Shaping a minibinder against a bacterial iron-sulfur subunit

The target was the iron-sulfur subunit of a bacterial oxidoreductase, or possibly one domain of it. Its site consisted mostly of loops, bordered by strand and helix residues. All structures and binding effects here were computed rather than measured, and the predictions may be mistaken.

Target sequence: MGYHRITLTVNGVMELVDVPSNMTLLQMLREKLGLTGTKNGCASGECGACTVMLNGEPVNSCMVLAVECDGADVVTVEGLAKNGQLDPLQEAIIETGGVQCGFCTPGILISSRALLNRNPKPTEFEIREAISGNLCRCTGYNRIVEAVKKVAGTE

Starting binder, 86 residues: PSLLDRMRRLLDYLRAGDLRGAFGVIDDTAEVMKREGGRESPLYEEHWEIAVESVKHLNQAYRRGLLSEAQNRKRRRFIRVARDML

Folding the sequences together gives this model.
């Protein structure tokens, strides 16, 4: 069989998935699990639109094979909302006007949340560095940086 | 050397943490994978196992900040070739 059975946690839910040998984590999330909040940009690891959290770390899901995620913990943008309430970071990005087309936003949210999880009081340099792998043509990064500072309380 | 031999050599370097050795052979390995690899190879299962583990090591090295910009470009190329081969 050209399929491989893996078990992983996605947004807190245990999933058992049969995936082809060459399926990326991005493809598995979108096509097998219907989690389309993670966007396909360049598929070459350069733009960051596909960023998800893998075992607590932001990764380009288009560069990760699904089979290497057996036993892993994955968080997508859908998993940031709890009980119908947006993650405070998502609310802050909306309030600062950091969202325009929305294509880059899911990846930026994941990268920013991963940063805040490991460093609750980041400097502006640390924020800009954390999102530097997320290309965004629609917004300036200034509003995104402001949103992260607001959530962290470091303005 | 065969494709299998080349892929095993790459993986041996990666397992040893010898990134200079790994990146010294990675482009040639990827090129042979494009020509000779694939689902119709009689050695597909062996190629699959080595490719998946190699991708895992490369992604770990990238996440740990151990790769130069040039090495990261080679990592991305290898992964694209592996996706097409597998």
């Amino acid at each position: 069989m050209g399929y491989h059975r893996i078990t992983l946690t996605v947004n807190g839910v245990m999933e058992l998935v049969d995936v082809p040998s060459n399926m990326t984590l991005l493809q598995m999330l979108r096509e097998k699990l219907g989690l389309t909040g993670t966007k396909n940009g360049c598929a070459s690891g350069e733009c960051g639109a596909c960023t998800v959290m893998l075992n607590g770390e932001p990764v380009n899901s288009c560069m990760v094979l699904a089979v290497e995620c057996d036993g892993a913990d994955v968080v997508t943008v859908e998993g940031l909302a709890k009980n119908g309430q947006l993650d405070p970071l998502q609310e802050a990005i909306i309030e600062t006007g950091g969202v325009q087309c929305g294509f880059c936003t899911p990846g930026i949210l994941i990268s920013s949340r991963a940063l805040l999880n490991r460093n609750p009081k980041p400097t502006e340099f640390e924020i800009r560095e954390a999102i530097s792998g997320n290309l965004c043509r629609c917004t300036g990064y200034n509003r995104i940086v402001e949103a992260v500072k607001k959530v962290a309380g470091t303005e | 050397p065969s494709l299998l031999d080349r892929m095993r050599r790459l993986l041996d370097y990666l397992r040893a943490g010898d990134l200079r050795g790994a990146f010294g052979v990675i482009d040639d390995t990827a090129e042979v994978m494009k020509r000779e690899g694939g689902r119709e190879s009689p050695l597909y299962e062996e190629h699959w196992e080595i490719a998946v583990e190699s991708v895992k090591h490369l992604n770990q090295a990238y996440r740990r900040g151990l790769l130069s910009e040039a090495q990261n470009r080679k990592r991305r190329r290898f992964i694209r070739v592996a996706r097409d081969m597998l």

The binder faced the site with its third and fourth helices and nearby loops. Each step was made on the running best and compared with it.

We began with p.Arg83Ile, which ranked higher and became the running best. In the fourth helix, the arginine had rested on target Thr24 and hydrogen-bonded to the backbone of target Ala43 and Cys62. Isoleucine gave up those bonds, stayed against Thr24 and gained a backbone hydrogen bond to target Asn22. A compact nonpolar side chain may have suited this spot better than a long, charged one.

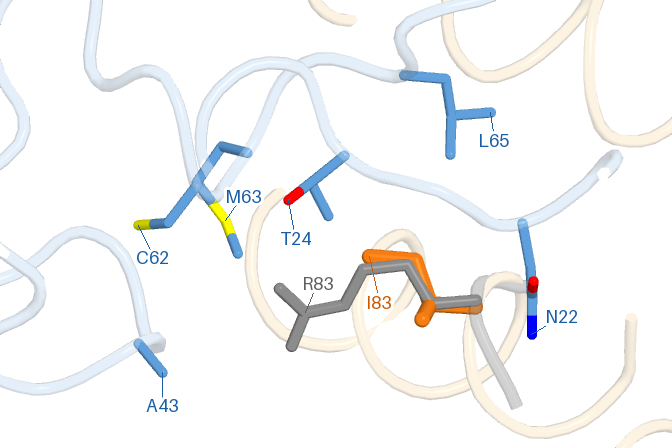
Binder p.Arg83Ile near target Asn22, Thr24, Ala43 and Cys62, with the old side chain gray, the new one orange and target residues blue. Each close-up shows one of several predicted models, with close polar atoms joined by dashes; only those that persist from model to model count as bonds in the text.

At the same position, p.Ile83Phe ranked lower. The complex could no longer be modelled with confidence, so there were no contacts to compare. Perhaps a rigid ring was too bulky for the space beside target Thr24.

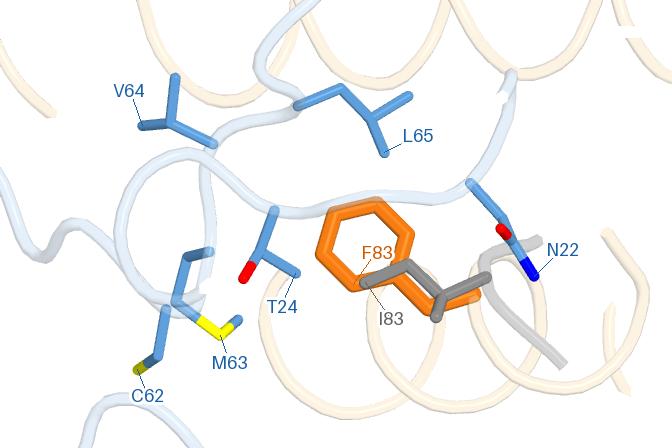
Binder p.Ile83Phe near target Asn22, Thr24 and Cys62.

Next came p.Arg76Lys/p.Leu86Glu, and the predicted effect was negative. Lysine, in the fourth helix, kept the salt bridge to target Glu46 and the contact with target Met63, while its hydrogen bond went to the backbone of target Gly45 instead of Ser44. At the binder's tail, glutamate replaced packing against target Asn22 with a hydrogen bond. These modest shifts did not explain the decline.

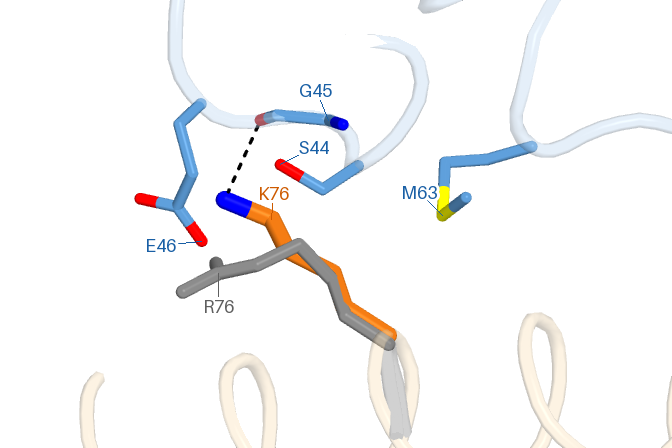
Binder p.Arg76Lys near target Ser44, Gly45, Glu46 and Met63.

The pair p.Tyr44Arg/p.Arg76Leu left the ranking about level. Binder Tyr44, in a loop, had only grazed target Ser21, and arginine found no lasting partner. Leucine kept the contact with target Met63 but lost the hydrogen bond and the Glu46 salt bridge. Meanwhile, binder Arg63 paired with target Glu68, which may have compensated. Neither substitution was kept.

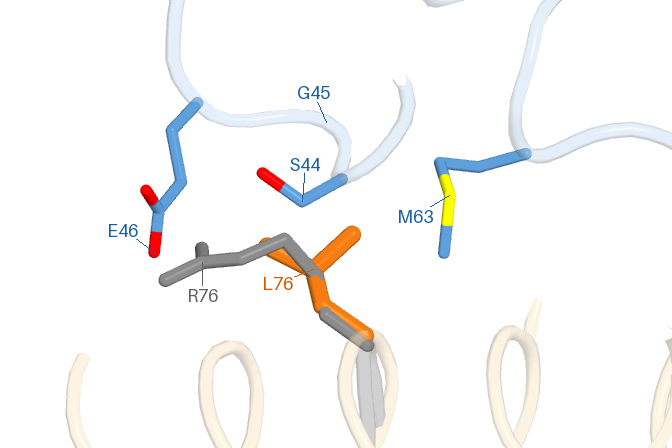
Binder p.Arg76Leu near target Ser44, Gly45, Glu46 and Met63.

With p.Arg63Gln/p.Ile83Val, predicted binding again hardly moved. Arg63, in the binder's third helix, had lain against target Val59, whereas glutamine just brushed Val59 and Leu54. Valine preserved the backbone bond to target Asn22 but lost the contact with Thr24. A smaller branched residue thus seemed tolerable, though the running best stayed as it was.

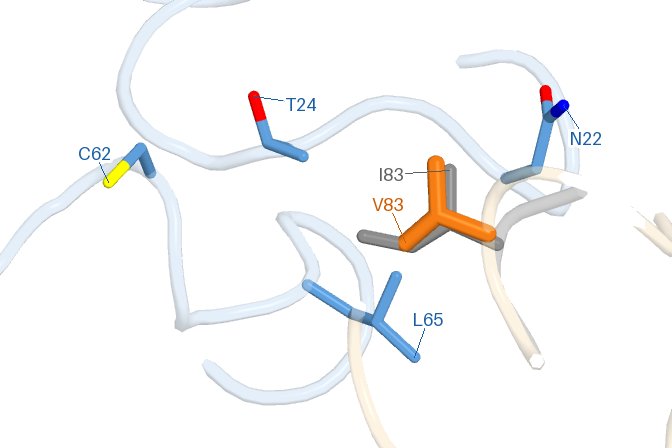
Binder p.Ile83Val near target Asn22 and Thr24.

The variant p.Lys56Glu was predicted to bind more weakly. Both side chains reached from the third helix to lie against target Glu68, so the contact survived while the charge reversed. Repulsion between neighbouring carboxylates was the likely cost.

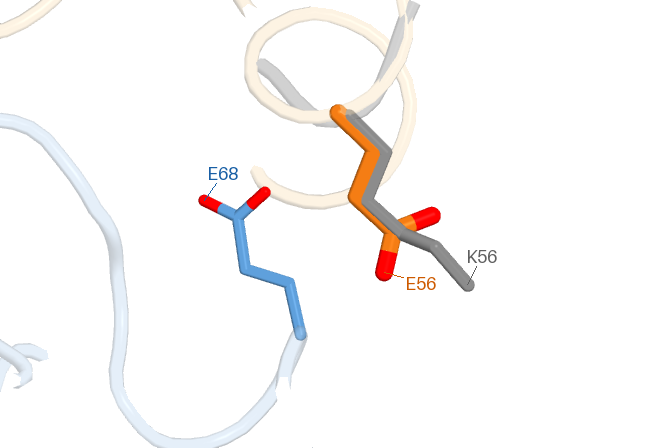
Binder p.Lys56Glu beside target Glu68.

For p.Tyr44Arg/p.Arg63Thr, the predicted effect was neutral, and the pair was set aside. Arginine at 44 again made no stable contact. The short threonine only skimmed target Glu57 and Val59, suggesting that binder Arg63's packing on Val59 had contributed little.

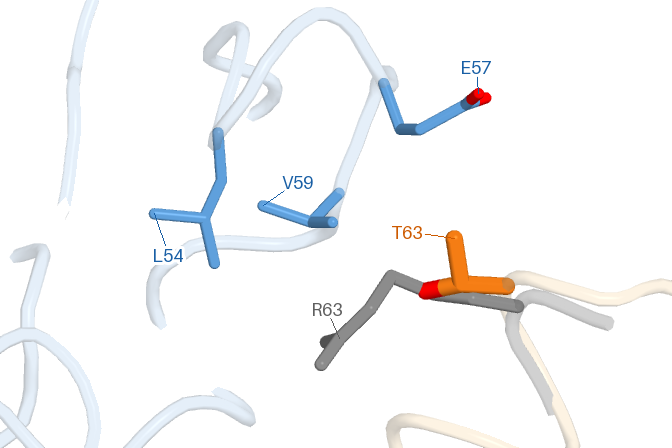
Binder p.Arg63Thr near target Leu54, Glu57 and Val59.

Then came p.Arg76Lys/p.Ala82Phe, which ranked far higher and became the running best. Lysine again bridged to target Glu46, bonded to the Gly45 backbone and touched Met63. Nearby in the fourth helix, alanine had made no lasting contact, but phenylalanine settled against target Ser21, Asn22 and Leu65. Binder Trp48 also shifted from target His4 to Met1 and Asn22, and binder Val52 reached Ser21. A ring covering previously unused surface was a plausible explanation, although neither substitution was tested alone.

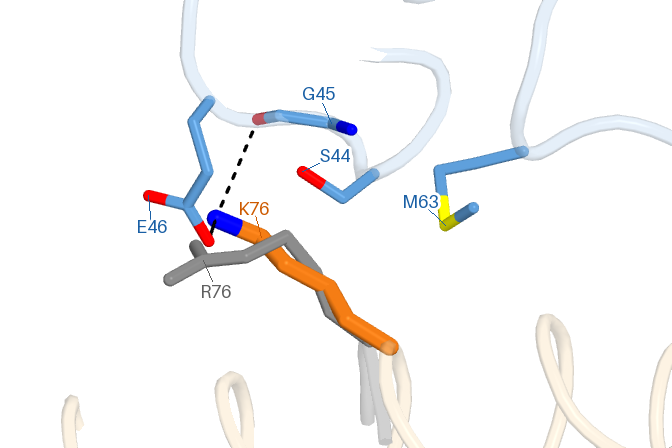
Binder p.Arg76Lys near target Ser44, Gly45, Glu46 and Met63.

The combination p.Val55Arg/p.Phe82Tyr ranked far lower, and no reliable binding pose emerged. Binder Val55, in the third helix, and Phe82 had both leaned on target Leu65. Burying a charge or a hydroxyl against a hydrophobic residue is usually costly, and either could have been responsible.

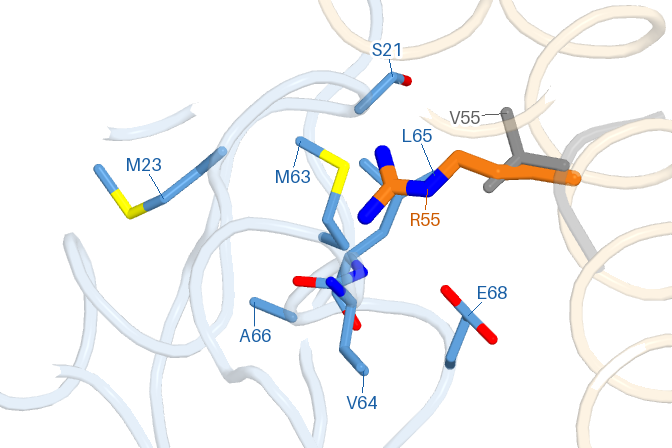
Binder p.Val55Arg, laid onto the earlier design's pose, near target Met63, Val64 and Leu65.

With p.Arg80Ser/p.Leu86Glu, the design was predicted to bind more tightly, and both substitutions were carried forward. Binder Arg80, in the fourth helix, had hydrogen-bonded to the backbone of target Ala43, while serine merely grazed target Met63. Position 86 brushed target Met1 before and after. The contacts offered no clear reason for the gain. Glu86 had also appeared in a pair that ranked lower, so its own contribution remained uncertain.

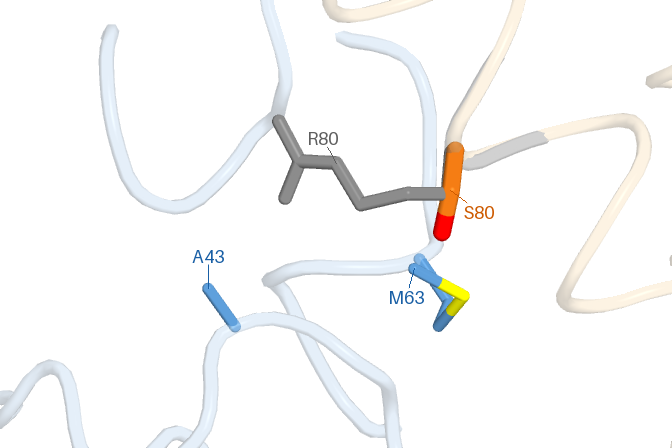
Binder p.Arg80Ser near target Ala43 and Met63.

In the third helix, p.Trp48Leu/p.Val55Ile ranked about the same and was not adopted. Leucine touched target Ser21 in place of tryptophan's contacts with Met1 and Asn22, and isoleucine stayed on target Leu65. Binder Glu45 picked up Met1, while Phe82 lost a backbone bond to Asn22. Both substituted positions appeared to accept another hydrophobic shape.

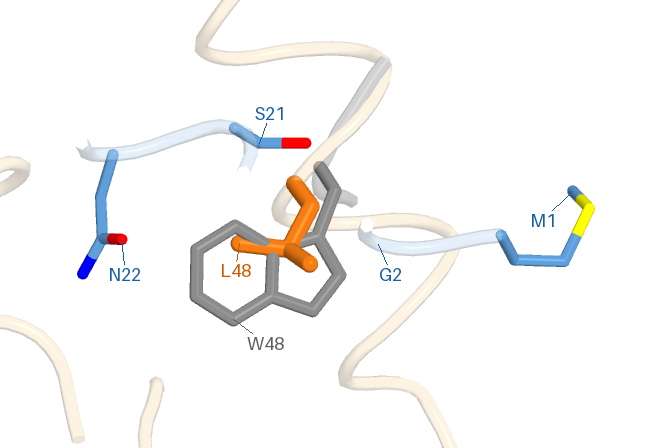
Binder p.Trp48Leu near target Met1, Ser21 and Asn22.

The substitution p.Val52Thr had a negative predicted effect. Valine had packed from the third helix against target Ser21 and Val67, but threonine made only glancing contact with those two and Leu65. Because the side chains are nearly the same size, the loss probably came from replacing a methyl with a hydroxyl on a largely nonpolar patch.

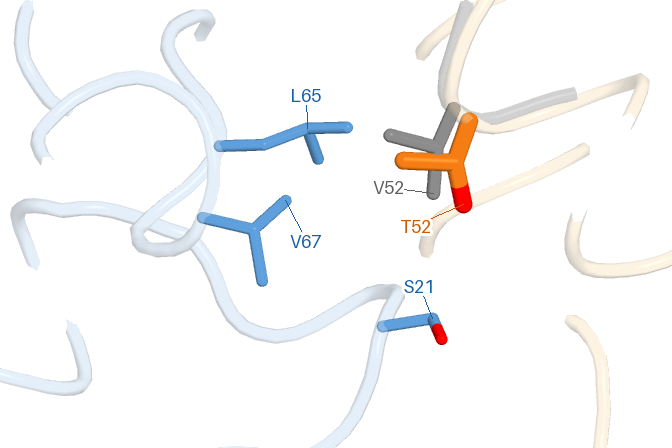
Binder p.Val52Thr near target Ser21, Leu65 and Val67.

At the binder's tail, p.Glu86Arg made little difference to the ranking and was dropped. Glutamate had scarcely reached target Met1, and arginine held no contact, which probably explained why reversing the charge mattered so little.

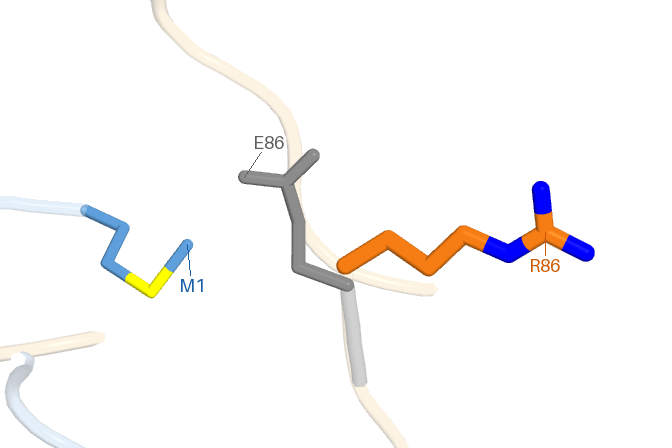
Binder p.Glu86Arg near target Met1.

One residue earlier, p.Met85Leu also left predicted binding essentially unchanged and was not retained. Both residues made a backbone hydrogen bond to target Asn22, which apparently did not depend on the choice between these side chains.

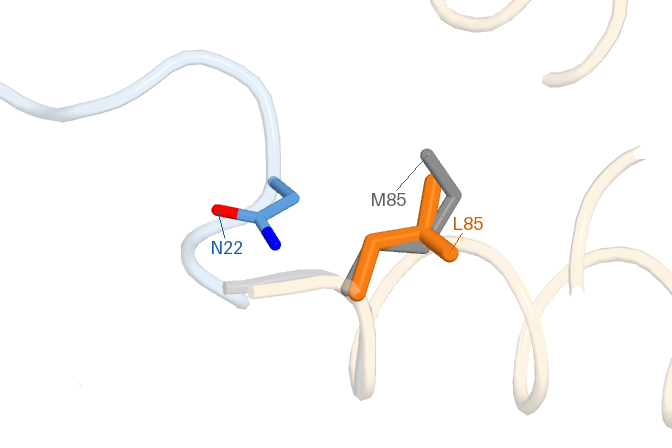
Binder p.Met85Leu beside target Asn22.

The pair p.Arg63Trp/p.Arg75Met was predicted to bind far more weakly. By then, binder Arg63 formed a salt bridge with target Glu68, and tryptophan traded it for packing on target Leu54, Val59 and Val64. In the fourth helix, Arg75 had brushed target Met63, and methionine lost that contact. The missing bridge, the ring's bulk or the removal of two positive charges could each have contributed. Added hydrophobic contact had not been enough.

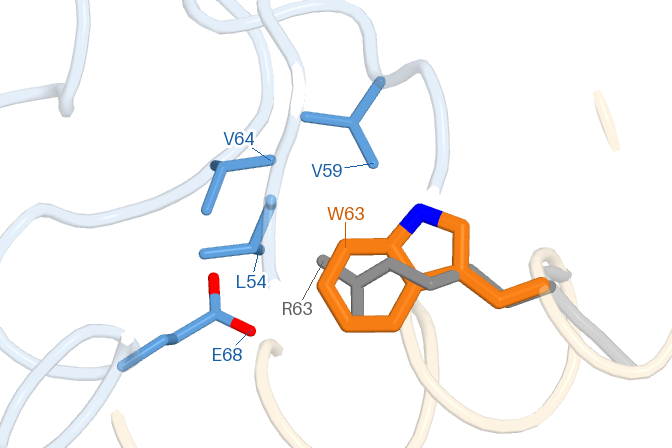
Binder p.Arg63Trp near target Leu54, Val59, Val64 and Glu68.

The overall best therefore carried p.Arg76Lys/p.Arg80Ser/p.Ala82Phe/p.Arg83Ile/p.Leu86Glu. It ranked far higher than the starting design, and its interface was predicted with confidence.

Final binder: PSLLDRMRRLLDYLRAGDLRGAFGVIDDTAEVMKREGGRESPLYEEHWEIAVESVKHLNQAYRRGLLSEAQNRKRKRFISVFIDME

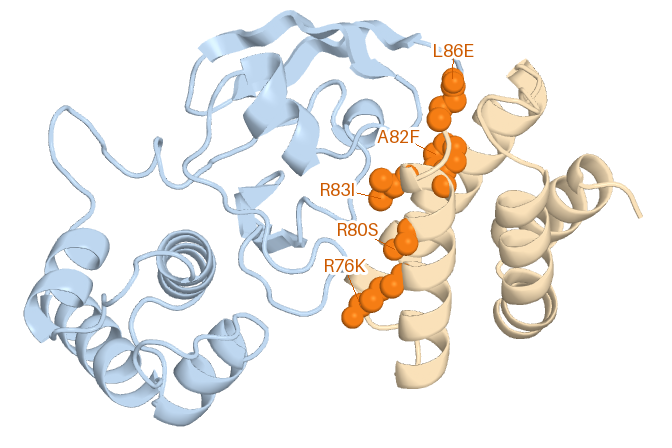
The final complex, with the target pale blue, the binder pale orange and the side chains that differ from the start shown as orange spheres.

So what did this target want? The predictions favored a hydrophobic centre, with binder Val52 on target Ser21 and Val67, valine or isoleucine at 55 on Leu65, and Phe82 across Ser21, Asn22 and Leu65. Binder Ile79 covered target Met63, position 48 accepted tryptophan or leucine, and position 83 suited a compact branched residue beside target Thr24.

Around that centre, the preferred model placed polar partners against the target's acidic residues: binder Lys56, Asn59 and Arg63 at Glu68, and Lys76 at Glu46. Positions 63 and 76 had tolerated some neutral replacements in earlier designs, and positions 44, 85 and 86 seemed permissive. The predictions argued against an acid at 56, a hydroxyl at 52 and a ring at 83. They also disfavored, though only as pairs, arginine at 55 with tyrosine at 82, and tryptophan at 63 with methionine at 75.